# Substitutions in an 80-residue minibinder against B1L550

The target was the protein with UniProt accession B1L550, possibly a single domain of it.

Target sequence: MRLPEELLERARDIHSEAPSHRIKLDRVGSFGLKVPVEFKGFLLLAEADVWVSLPEGRRGVDLSRQVEAIYELSNPPKDPFSLCREAAISLLEKLNYADSSGVSIRFDAPLQDGESLKYYGVEISSIASDEIINKIRVEILGMTACPCTAELIRAYKSSEIAATHTQRSLGILEVSTKAEHPDPDKLASIIERAMSSPLRTYTKRPDEGGLVIRSLSNARLAEDVVREMIHLFLEEFGHLPEDTHILAAVRSMESVHMHDIYAERSFSLDEIRKEISSH

Starting binder sequence: SKVEIRFEGDDPWAFRWALEFMRYMAKWYGAEVEYRIEGDRLTIKITGLPERIRRYLARLAEFLAERFGVEVEYTIEDKE

Co-folded model of the target and the binder:
Amino acid sequence: MRLPEELLERARDIHSEAPSHRIKLDRVGSFGLKVPVEFKGFLLLAEADVWVSLPEGRRGVDLSRQVEAIYELSNPPKDPFSLCREAAISLLEKLNYADSSGVSIRFDAPLQDGESLKYYGVEISSIASDEIINKIRVEILGMTACPCTAELIRAYKSSEIAATHTQRSLGILEVSTKAEHPDPDKLASIIERAMSSPLRTYTKRPDEGGLVIRSLSNARLAEDVVREMIHLFLEEFGHLPEDTHILAAVRSMESVHMHDIYAERSFSLDEIRKEISSH
Amino acid sequence: SKVEIRFEGDDPWAFRWALEFMRYMAKWYGAEVEYRIEGDRLTIKITGLPERIRRYLARLAEFLAERFGVEVEYTIEDKE
């Protein structure tokens, strides 16, 4: 049933009223929208969140304007980084009572993996106010091999066999910066290079054997995977603004344990440089 | 309040993509969707969308047709 449109002229504009409790809100928006994006020649159906701040004197947000802002910019489909920034700016312009706006876009990024594709997780966001802050989180699985068990087995069978447990580990890099979003493929590469070996979508026995040998030859503690991720990040992205904030983490799904192992470090670029130079 | 989009071509991925997104948009607006797949032909009919969204879907359908090399036709009705 559709109500007569002339009622709109007589109804109160609830959203523009003052609320009973004058409390500002940090994020009011529409979450879990599906939007088309073009990423490196692939047409993807991404998931997006859009929001604005709400001042204490305004009762509600025009949620239909929020949704329209991102959809207007999503056709024709374009790269998710441009969509993210432009939508955040558009929200702040269209909803002029807000002090800030934000857009997040999530998708699985394809990577070439031999003759197949593999995927890694990407979430980008842009938060607009008097400036724009860009954030990217990349998650990719790799293989890790335990060095402690490898050393124990070496000691037992002194000359012949390198063996240890191997497992999938999730590597995470998250970057918050005033600069443009870092390239997600470069972040994914840093994570994979920090692992004992990459994971493949498809392997035949000779290739599978090679991955295992590589992982055994590059056994690393989860802690040292995080340290290596930081080292490689600084080599590639040390030029970013000094107040750029990074989180590097690994969650290892240990094959011989009932539970996961987790290691994490967060830092700003200026903080980590002082730490490294003091040693 | 009606839009009908008819794709013709041999691209099952494009059909699934278009159908998934257009059903999502219909759900968002509380619109009704009917669809039929007959060989190389996909027909999607949506009732209850605002004019702006009907035009949005028509433009997106043209983009998909160009992108994937399929044919598209559509009909937009402004009134019930």
């Amino acid at each position: 049933m559709r109500l007569p449109e002339e009622l709109l002229e007589r109804a109160r504009d609830i959203h523009s009223e003052a609320p009973s409790h004058r409390i500002k809100l940090d994020r009011v928006g529409s979450f879990g929208l599906k939007v088309p994006v073009e990423f490196k020649g692939f047409l993807l159906l991404a998931e997006a969140d859009v929001w604005v701040s709400l001042p204490e004197g305004r009762r509600g947000v025009d949620l239909s304007r929020q949704v329209e802002a991102i959809y207007e910019l999503s056709n024709p489909p374009k790269d998710p980084f441009s969509l993210c920034r432009e939508a955040a700016i558009s929200l702040l312009e269209k909803l002029n009572y807000a002090d800030s706006s934000g857009v997040s876009i999530r998708f699985d990024a394809p990577l070439q993996d031999g003759e197949s594709l593999k995927y890694y997780g990407v979430e980008i966001s842009s938060i607009a106010s008097d400036e724009i802050i860009n954030k990217i989180r990349v998650e990719i699985l790799g293989m890790t091999a335990c060095p402690c068990t490898a050393e124990l087995i070496r000691a037992y069978k002194s000359s012949e066999i390198a063996a240890t447990h191997t497992q999938r580990s999730l590597g995470i890099l998250e970057v918050s910066t005033k600069a443009e979003h870092p390239d997600p493929d470069k972040l994914a590469s840093i994570i994979e290079r920090a692992m004992s070996s990459p994971l493949r979508t498809y392997t035949k026995r000779p290739d599978e054997g090679g991955l295992v040998i590589r992982s055994l030859s590059n056994a690393r503690l989860a802690e040292d995977v995080v340290r290596e991720m930081i080292h490689l990040f600084l080599e590639e992205f040390g030029h970013l603004p000094e107040d750029t904030h990074i989180l590097a983490a690994v969650r290892s799904m240990e094959s011989v344990h009932m539970h996961d192992i987790y290691a994490e470090r967060s830092f700003s670029l200026d903080e980590i440089r002082k730490e490294i130079s003091s040693h | 309040s009606k839009v009908e989009i008819r794709f013709e071509g041999d691209d099952p991925w494009a059909f699934r993509w278009a159908l998934e997104f257009m059903r999502y948009m219909a759900k968002w607006y509380g619109a009704e969707v009917e669809y039929r797949i007959e060989g190389d032909r996909l027909t999607i009919k949506i009732t209850g969308l605002p004019e702006r969204i009907r035009r949005y879907l028509a433009r997106l359908a043209e983009f998909l047709a160009e992108r994937f090399g399929v044919e598209v036709e559509y009909t937009i009705e402004d009134k019930e």

All structures and outcomes were obtained by computation, and none was measured experimentally.

## 1. Glu20Gln + Phe21Glu + Tyr24Glu

In binder helix 1, Glu20 formed a salt bridge with target Lys34 and touched Leu45, while Phe21 lay against target Pro36, Leu45 and Tyr71. Binder Tyr24 contacted target Leu33 and Lys34, hydrogen-bonding to the latter's backbone.

The substitutions greatly reduced predicted binding, and the starting design remained the incumbent. The mutant could not be placed reliably on the target. Putting a carboxylate into the nonpolar surroundings of binder Phe21 was plausibly costly, although the three effects were not separated.

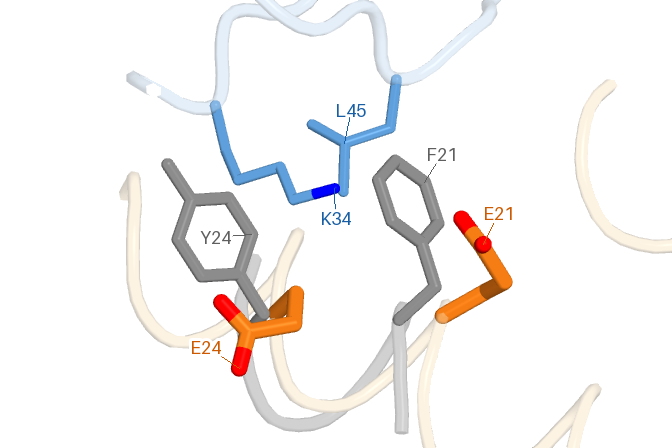
Tyr24Glu and Phe21Glu, with the old binder overlaid on the new pose, old side chains in gray, new ones in orange, and target Lys34 and Leu45 in blue. These views use one predicted model apiece and draw its polar contacts as dashes; the text follows the consensus of the predictions, so the two can differ.

## 2. Tyr24Glu + Trp28Tyr + Tyr56Trp

Binder Tyr24 rested on target Leu33 and Lys34, and Trp28, one turn along, on target Leu33 and Val67. In binder helix 2, Tyr56 contacted target Tyr71 and Asn75 and hydrogen-bonded to Ser74.

The predicted grip on the target tightened, and this mutant became the incumbent. Binder Glu24 formed a salt bridge with target Lys34, and Tyr28 met target Gly32 and Leu33. Binder Trp56 kept target Tyr71 and Asn75, reached Pro36, and hydrogen-bonded to the Tyr71 backbone instead of Ser74. Binder Phe21 also gained contact with target Lys34 and Val35. The larger indole and the new charge pair may both have contributed.

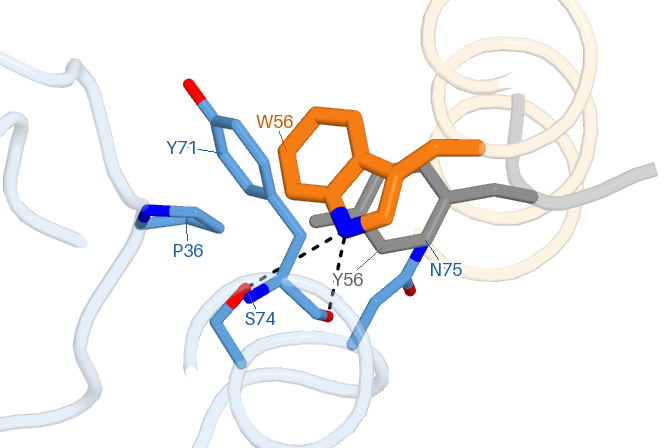
Tyr56Trp with target Pro36, Tyr71, Ser74 and Asn75.

## 3. Lys27Glu + Glu32Thr + Val70Ile

Binder Lys27 (helix 1), Glu32 (strand 2) and Val70 (a loop) made no persistent contact with the target.

With these substitutions, the binder was predicted to grip about as well as the incumbent, which was retained. The new side chains also stayed off the interface. A salt bridge appeared between binder Arg52 and target Glu72, without evident benefit.

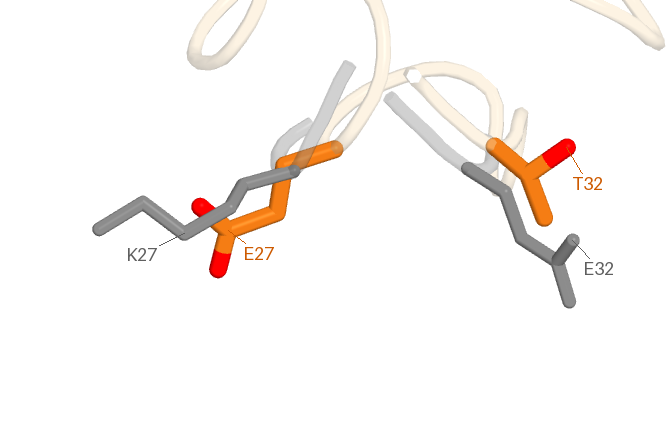
Lys27Glu and Glu32Thr, with no target residue near enough to draw.

## 4. Ser1Met + Val70Ile + Asp78Leu

Neither Ser1, in binder strand 1, nor the binder's loop residues Val70 and Asp78 engaged the target consistently.

Computed recognition of the target was far poorer than in the incumbent, and the mutant was dropped. No dependable binding mode emerged, so contacts did not explain the loss. Val70Ile had been tolerated in mutant 3, which cast some suspicion on the two polar-to-hydrophobic substitutions.

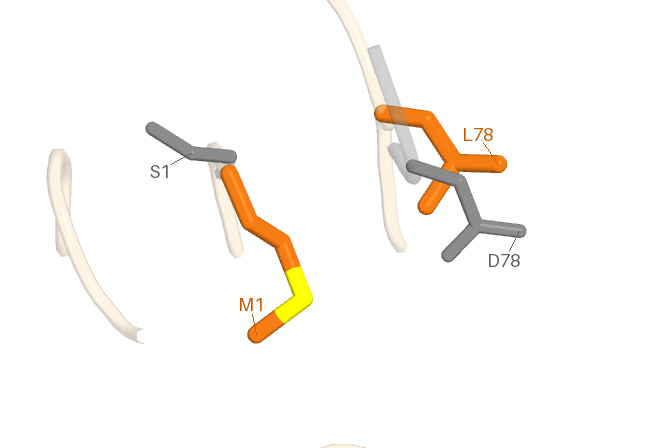
Ser1Met and Asp78Leu, with the old binder overlaid on the new pose and no target residue within drawing range.

## 5. Ile37Leu + Thr47Glu

Ile37 and Thr47, in binder strands 2 and 3, had no lasting partners on the target.

The modelled interaction kept the strength of the incumbent, and the substitutions were not carried forward. Neither new residue engaged the target. Elsewhere, binder Trp17 touched target Leu44, and binder Arg52 and Glu80 paired with target Glu72 and Arg2, respectively, apparently to little effect.

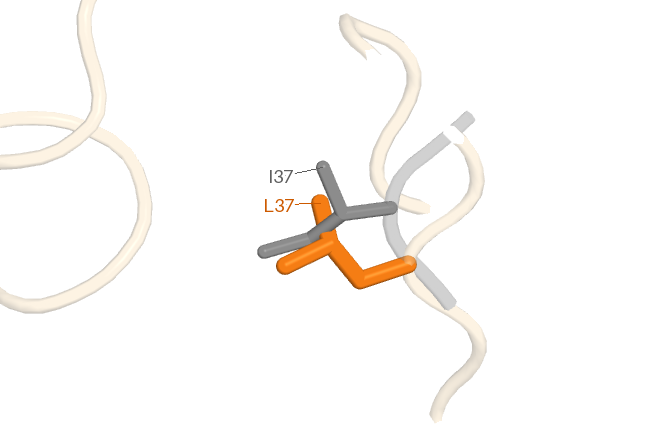
Ile37Leu, with no target residue close enough to show.

## 6. Met25Ala

Met25, in binder helix 1, lay against target Tyr71.

With Met25Ala in place, the binder was predicted to underperform the incumbent by a wide margin, and methionine was kept. The mutant's position on the target was uncertain. Because this substitution came alone, the loss could be assigned to it. Alanine was probably too short to replace the flexible thioether side chain against the aromatic ring, although Met25 may also have supported the binder's own fold.

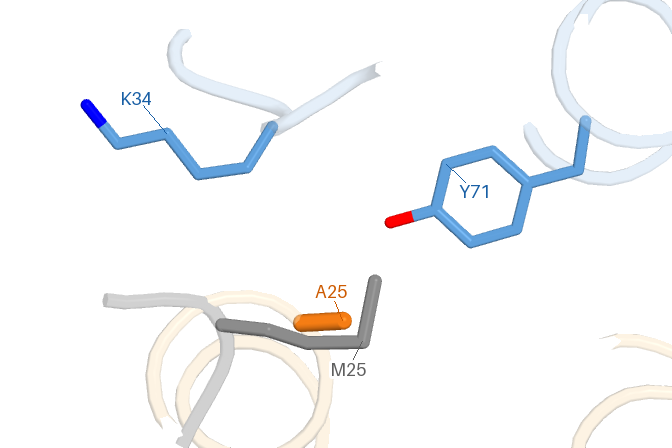
Met25Ala with target Lys34 and Tyr71.

## 7. Lys27Gln + Asp40Asn + Phe63Tyr

Phe63, in binder helix 2, contacted target Leu43, Pro76 and Pro77. Binder Lys27 and the loop residue Asp40 had no regular target contacts.

The substitutions improved predicted binding, and all three entered the incumbent. Binder Tyr63 stayed against both target prolines and added a hydrogen bond to target Glu38, whereas Gln27 and Asn40 remained off the interface. A hydroxyl able to reach a carboxylate while the ring stayed packed offered a plausible explanation, but Phe63Tyr was not tested alone.

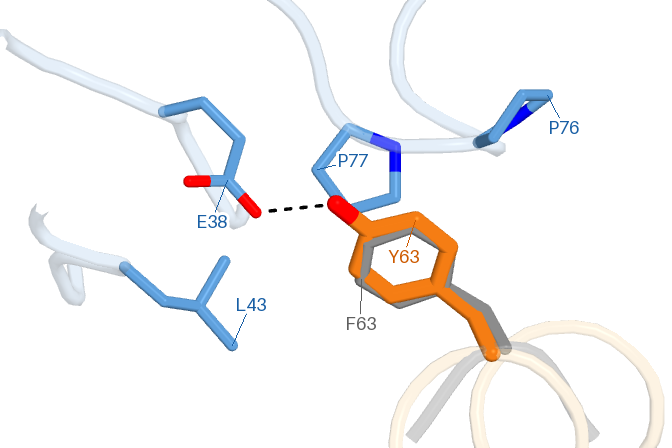
Phe63Tyr with target Glu38, Leu43, Pro76 and Pro77.

## 8. Ile37Leu + Val70Ile

Binder Ile37, in strand 2, and Val70, in a loop, both lay outside the interface.

The computed grip neither tightened nor loosened, and the incumbent stood. Neither replacement acquired a target contact, consistent with conservative aliphatic exchanges that left the binding surface intact.

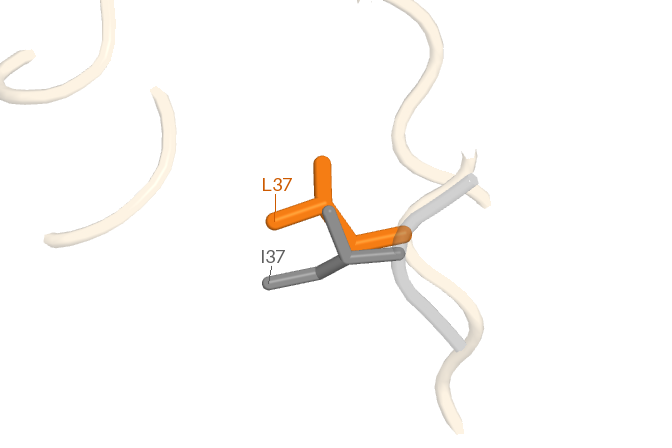
Ile37Leu, with no target residue within drawing range.

## 9. Glu24Trp + Leu64Phe

Binder Glu24 lay against target Lys34 and formed a salt bridge with it. Leu64, in binder helix 2, only grazed target Leu43.

With these substitutions, the binder was predicted to grip the target far worse, and the incumbent was retained. Binder Trp24 spread over target Gly32, Leu33, Lys34 and Tyr71 and hydrogen-bonded to the Gly32 backbone, while Phe64 still only brushed target Leu43. Binder Tyr28, Arg67 and Glu80 also gained contacts.

However, the salt bridge from position 24 disappeared, as did the hydrogen bond from binder Trp17 to the target Leu43 backbone, the packing of binder Glu20 against target Leu45, and the salt bridge from binder Arg52 to target Glu68. Added bulk at either position may have shifted the helices at the expense of more useful interactions.

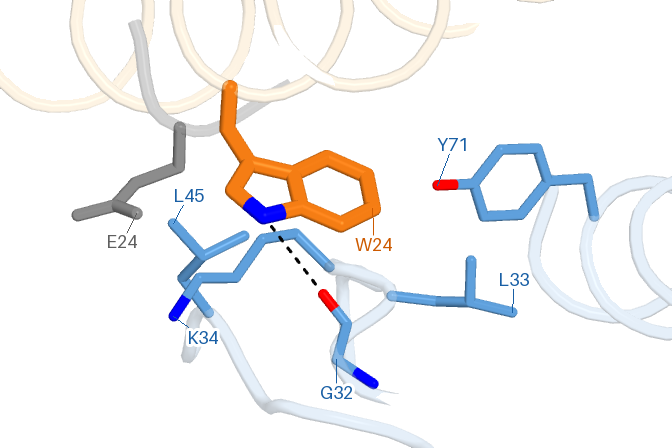
Glu24Trp with target Gly32, Leu33, Lys34, Leu45 and Tyr71.

## 10. Thr47Glu + Thr75Arg

Thr47 and Thr75, in binder strands 3 and 4, made no sustained target contact.

Predicted recognition was poorer than in the incumbent, and neither substitution was kept. The new side chains did not engage the target. Binder Trp13 and Tyr28 gained contact with target Leu43 and Val67, respectively, but binder Trp17 lost its hydrogen bond to target Leu43, Glu24 its salt bridge to target Lys34, and Arg52 its packing against target Glu68. The effect was presumably indirect, perhaps through the loss of strand-favoring threonines. Thr47Glu had been tolerated in mutant 5, making Thr75Arg or the combination the likelier cause.

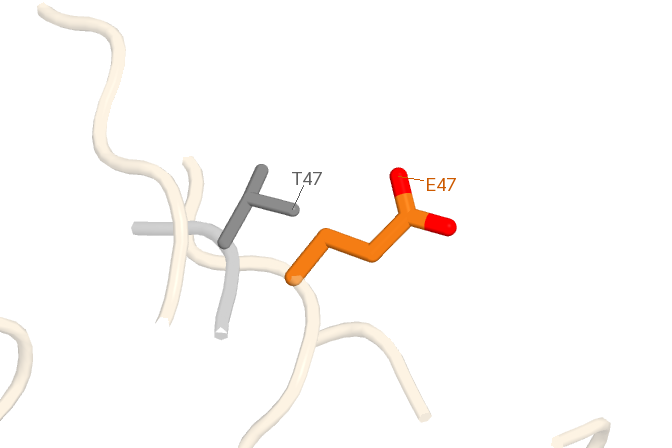
Thr47Glu, with no target residue near enough to show.

## 11. Glu24Tyr + Leu60Phe

Binder Glu24 was paired with target Lys34, and Leu60, in binder helix 2, contacted target Pro36 and Pro77.

The modelled interaction gained a little strength, and this mutant became the incumbent. The restored binder Tyr24 lay against target Lys34 and hydrogen-bonded to its backbone and to target Tyr71. Binder Phe60 kept both prolines and added target Asn75, and Tyr28 reached target Val67. In exchange, binder Phe21 lost target Lys34 and Val35, and Trp56 lost target Pro36. The new hydrogen bonds and aromatic packing may have narrowly outweighed these losses and that of the salt bridge.

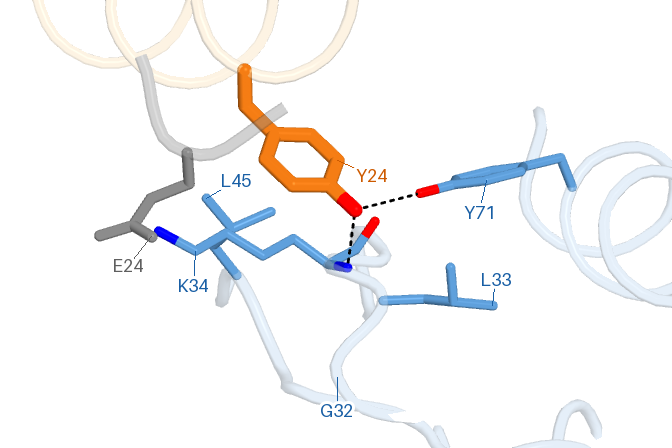
Glu24Tyr with target Gly32, Leu33, Lys34, Leu45 and Tyr71.

## 12. Trp13Tyr + Ile37Leu

Neither Trp13, in binder helix 1, nor Ile37, in strand 2, touched the target consistently.

With both substitutions in place, the binder was predicted to match the incumbent, which was retained. Binder Tyr13 hydrogen-bonded to the target Leu43 backbone, and Glu80 paired with target Arg2. Meanwhile, binder Arg52 approached the like-charged target Arg65, and Tyr63 lost a contact with target Leu43 that it had in the incumbent. These changes may have cancelled out.

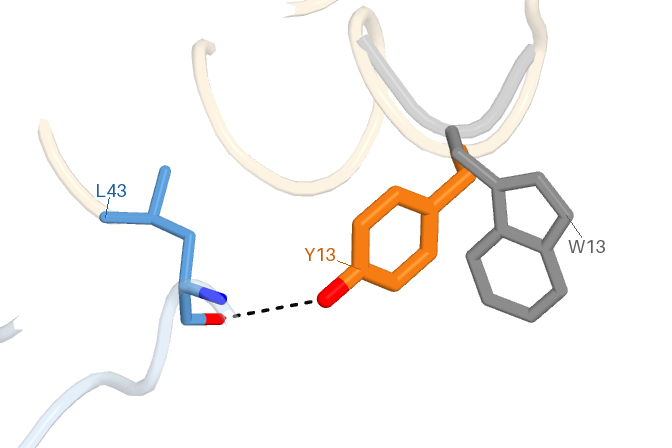
Trp13Tyr with target Leu43.

## 13. Ile37Leu + Thr47Glu

This mutant repeated the substitutions of mutant 5 on the newer incumbent, where binder Ile37 and Thr47 still lay outside the interface.

They did essentially nothing to predicted binding and were not kept. Neither new residue engaged the target, and binder Tyr63 lost contact with target Leu43 at no apparent cost.

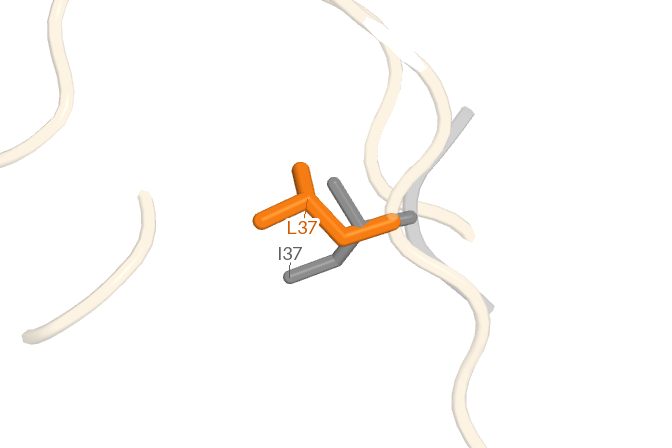
Ile37Leu, with no target residue close enough to draw.

## 14. Trp13Tyr

Binder Trp13, which had no persistent target partner, was here replaced alone.

The predicted grip tightened slightly, and the mutant became the incumbent. Binder Tyr13 only skimmed target Leu43, without the hydrogen bond seen in mutant 12, so the contacts did not clearly explain the gain. The neutral outcome of that mutant also suggested a marginal effect.

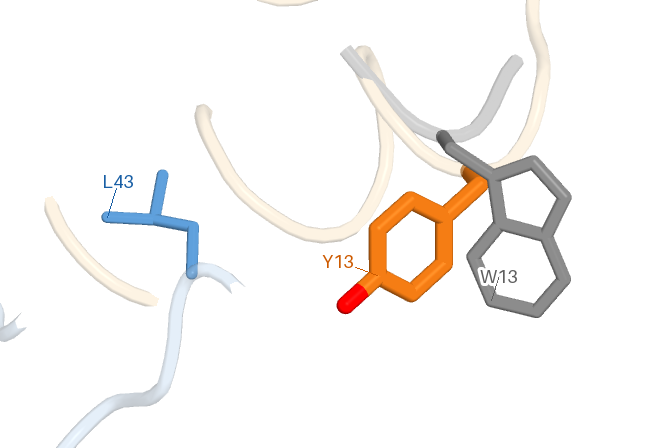
Trp13Tyr beside target Leu43.

## The resulting design and what the predictions favored

Mutant 14 was the best design overall: SKVEIRFEGDDPYAFRWALEFMRYMAQYYGAEVEYRIEGNRLTIKITGLPERIRRWLARFAEYLAERFGVEVEYTIEDKE

It differed from the start by Trp13Tyr + Lys27Gln + Trp28Tyr + Asp40Asn + Tyr56Trp + Leu60Phe + Phe63Tyr. Its predicted binding was far better than that of the starting design, and its interface was modelled with moderate confidence.

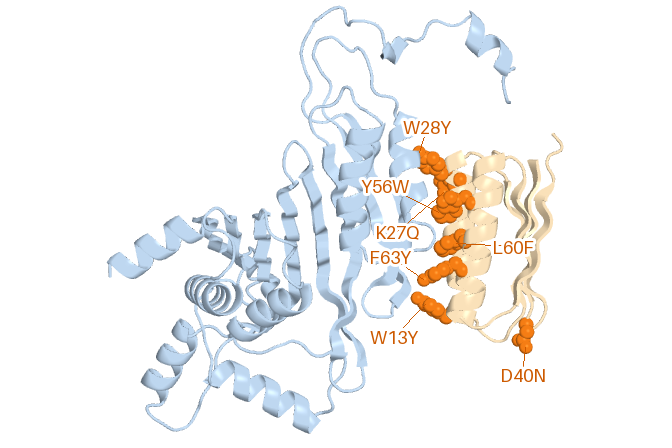
The final complex, with the target in pale blue, the binder in pale orange and side chains that differ from the start as orange spheres.

The predictions favored two helices presenting a largely aromatic face. On binder helix 1, Trp17 and Phe21 covered target Pro36 and Leu45, Met25 met target Tyr71, and Tyr28 covered target Leu33 and Val67. Binder position 24 accepted tyrosine or glutamate opposite target Lys34. On helix 2, Trp56, Phe60, Tyr63 and Phe68 together covered target Pro36, Leu43, Tyr71 and Asn75 to Pro77.

The favored design supplemented this packing with hydrogen bonds from binder Trp17, Tyr24, Trp56 and Tyr63, and with salt bridges from binder Arg52 and Arg67 to target Glu68 and Glu38, respectively.

The predictions most directly disfavored shortening binder Met25 to alanine. On the evidence of combined substitutions, they also argued against charge at position 21 and against tryptophan at 24 together with phenylalanine at 64. Mutants confined to the binder's strands and loops were at best neutral for predicted binding.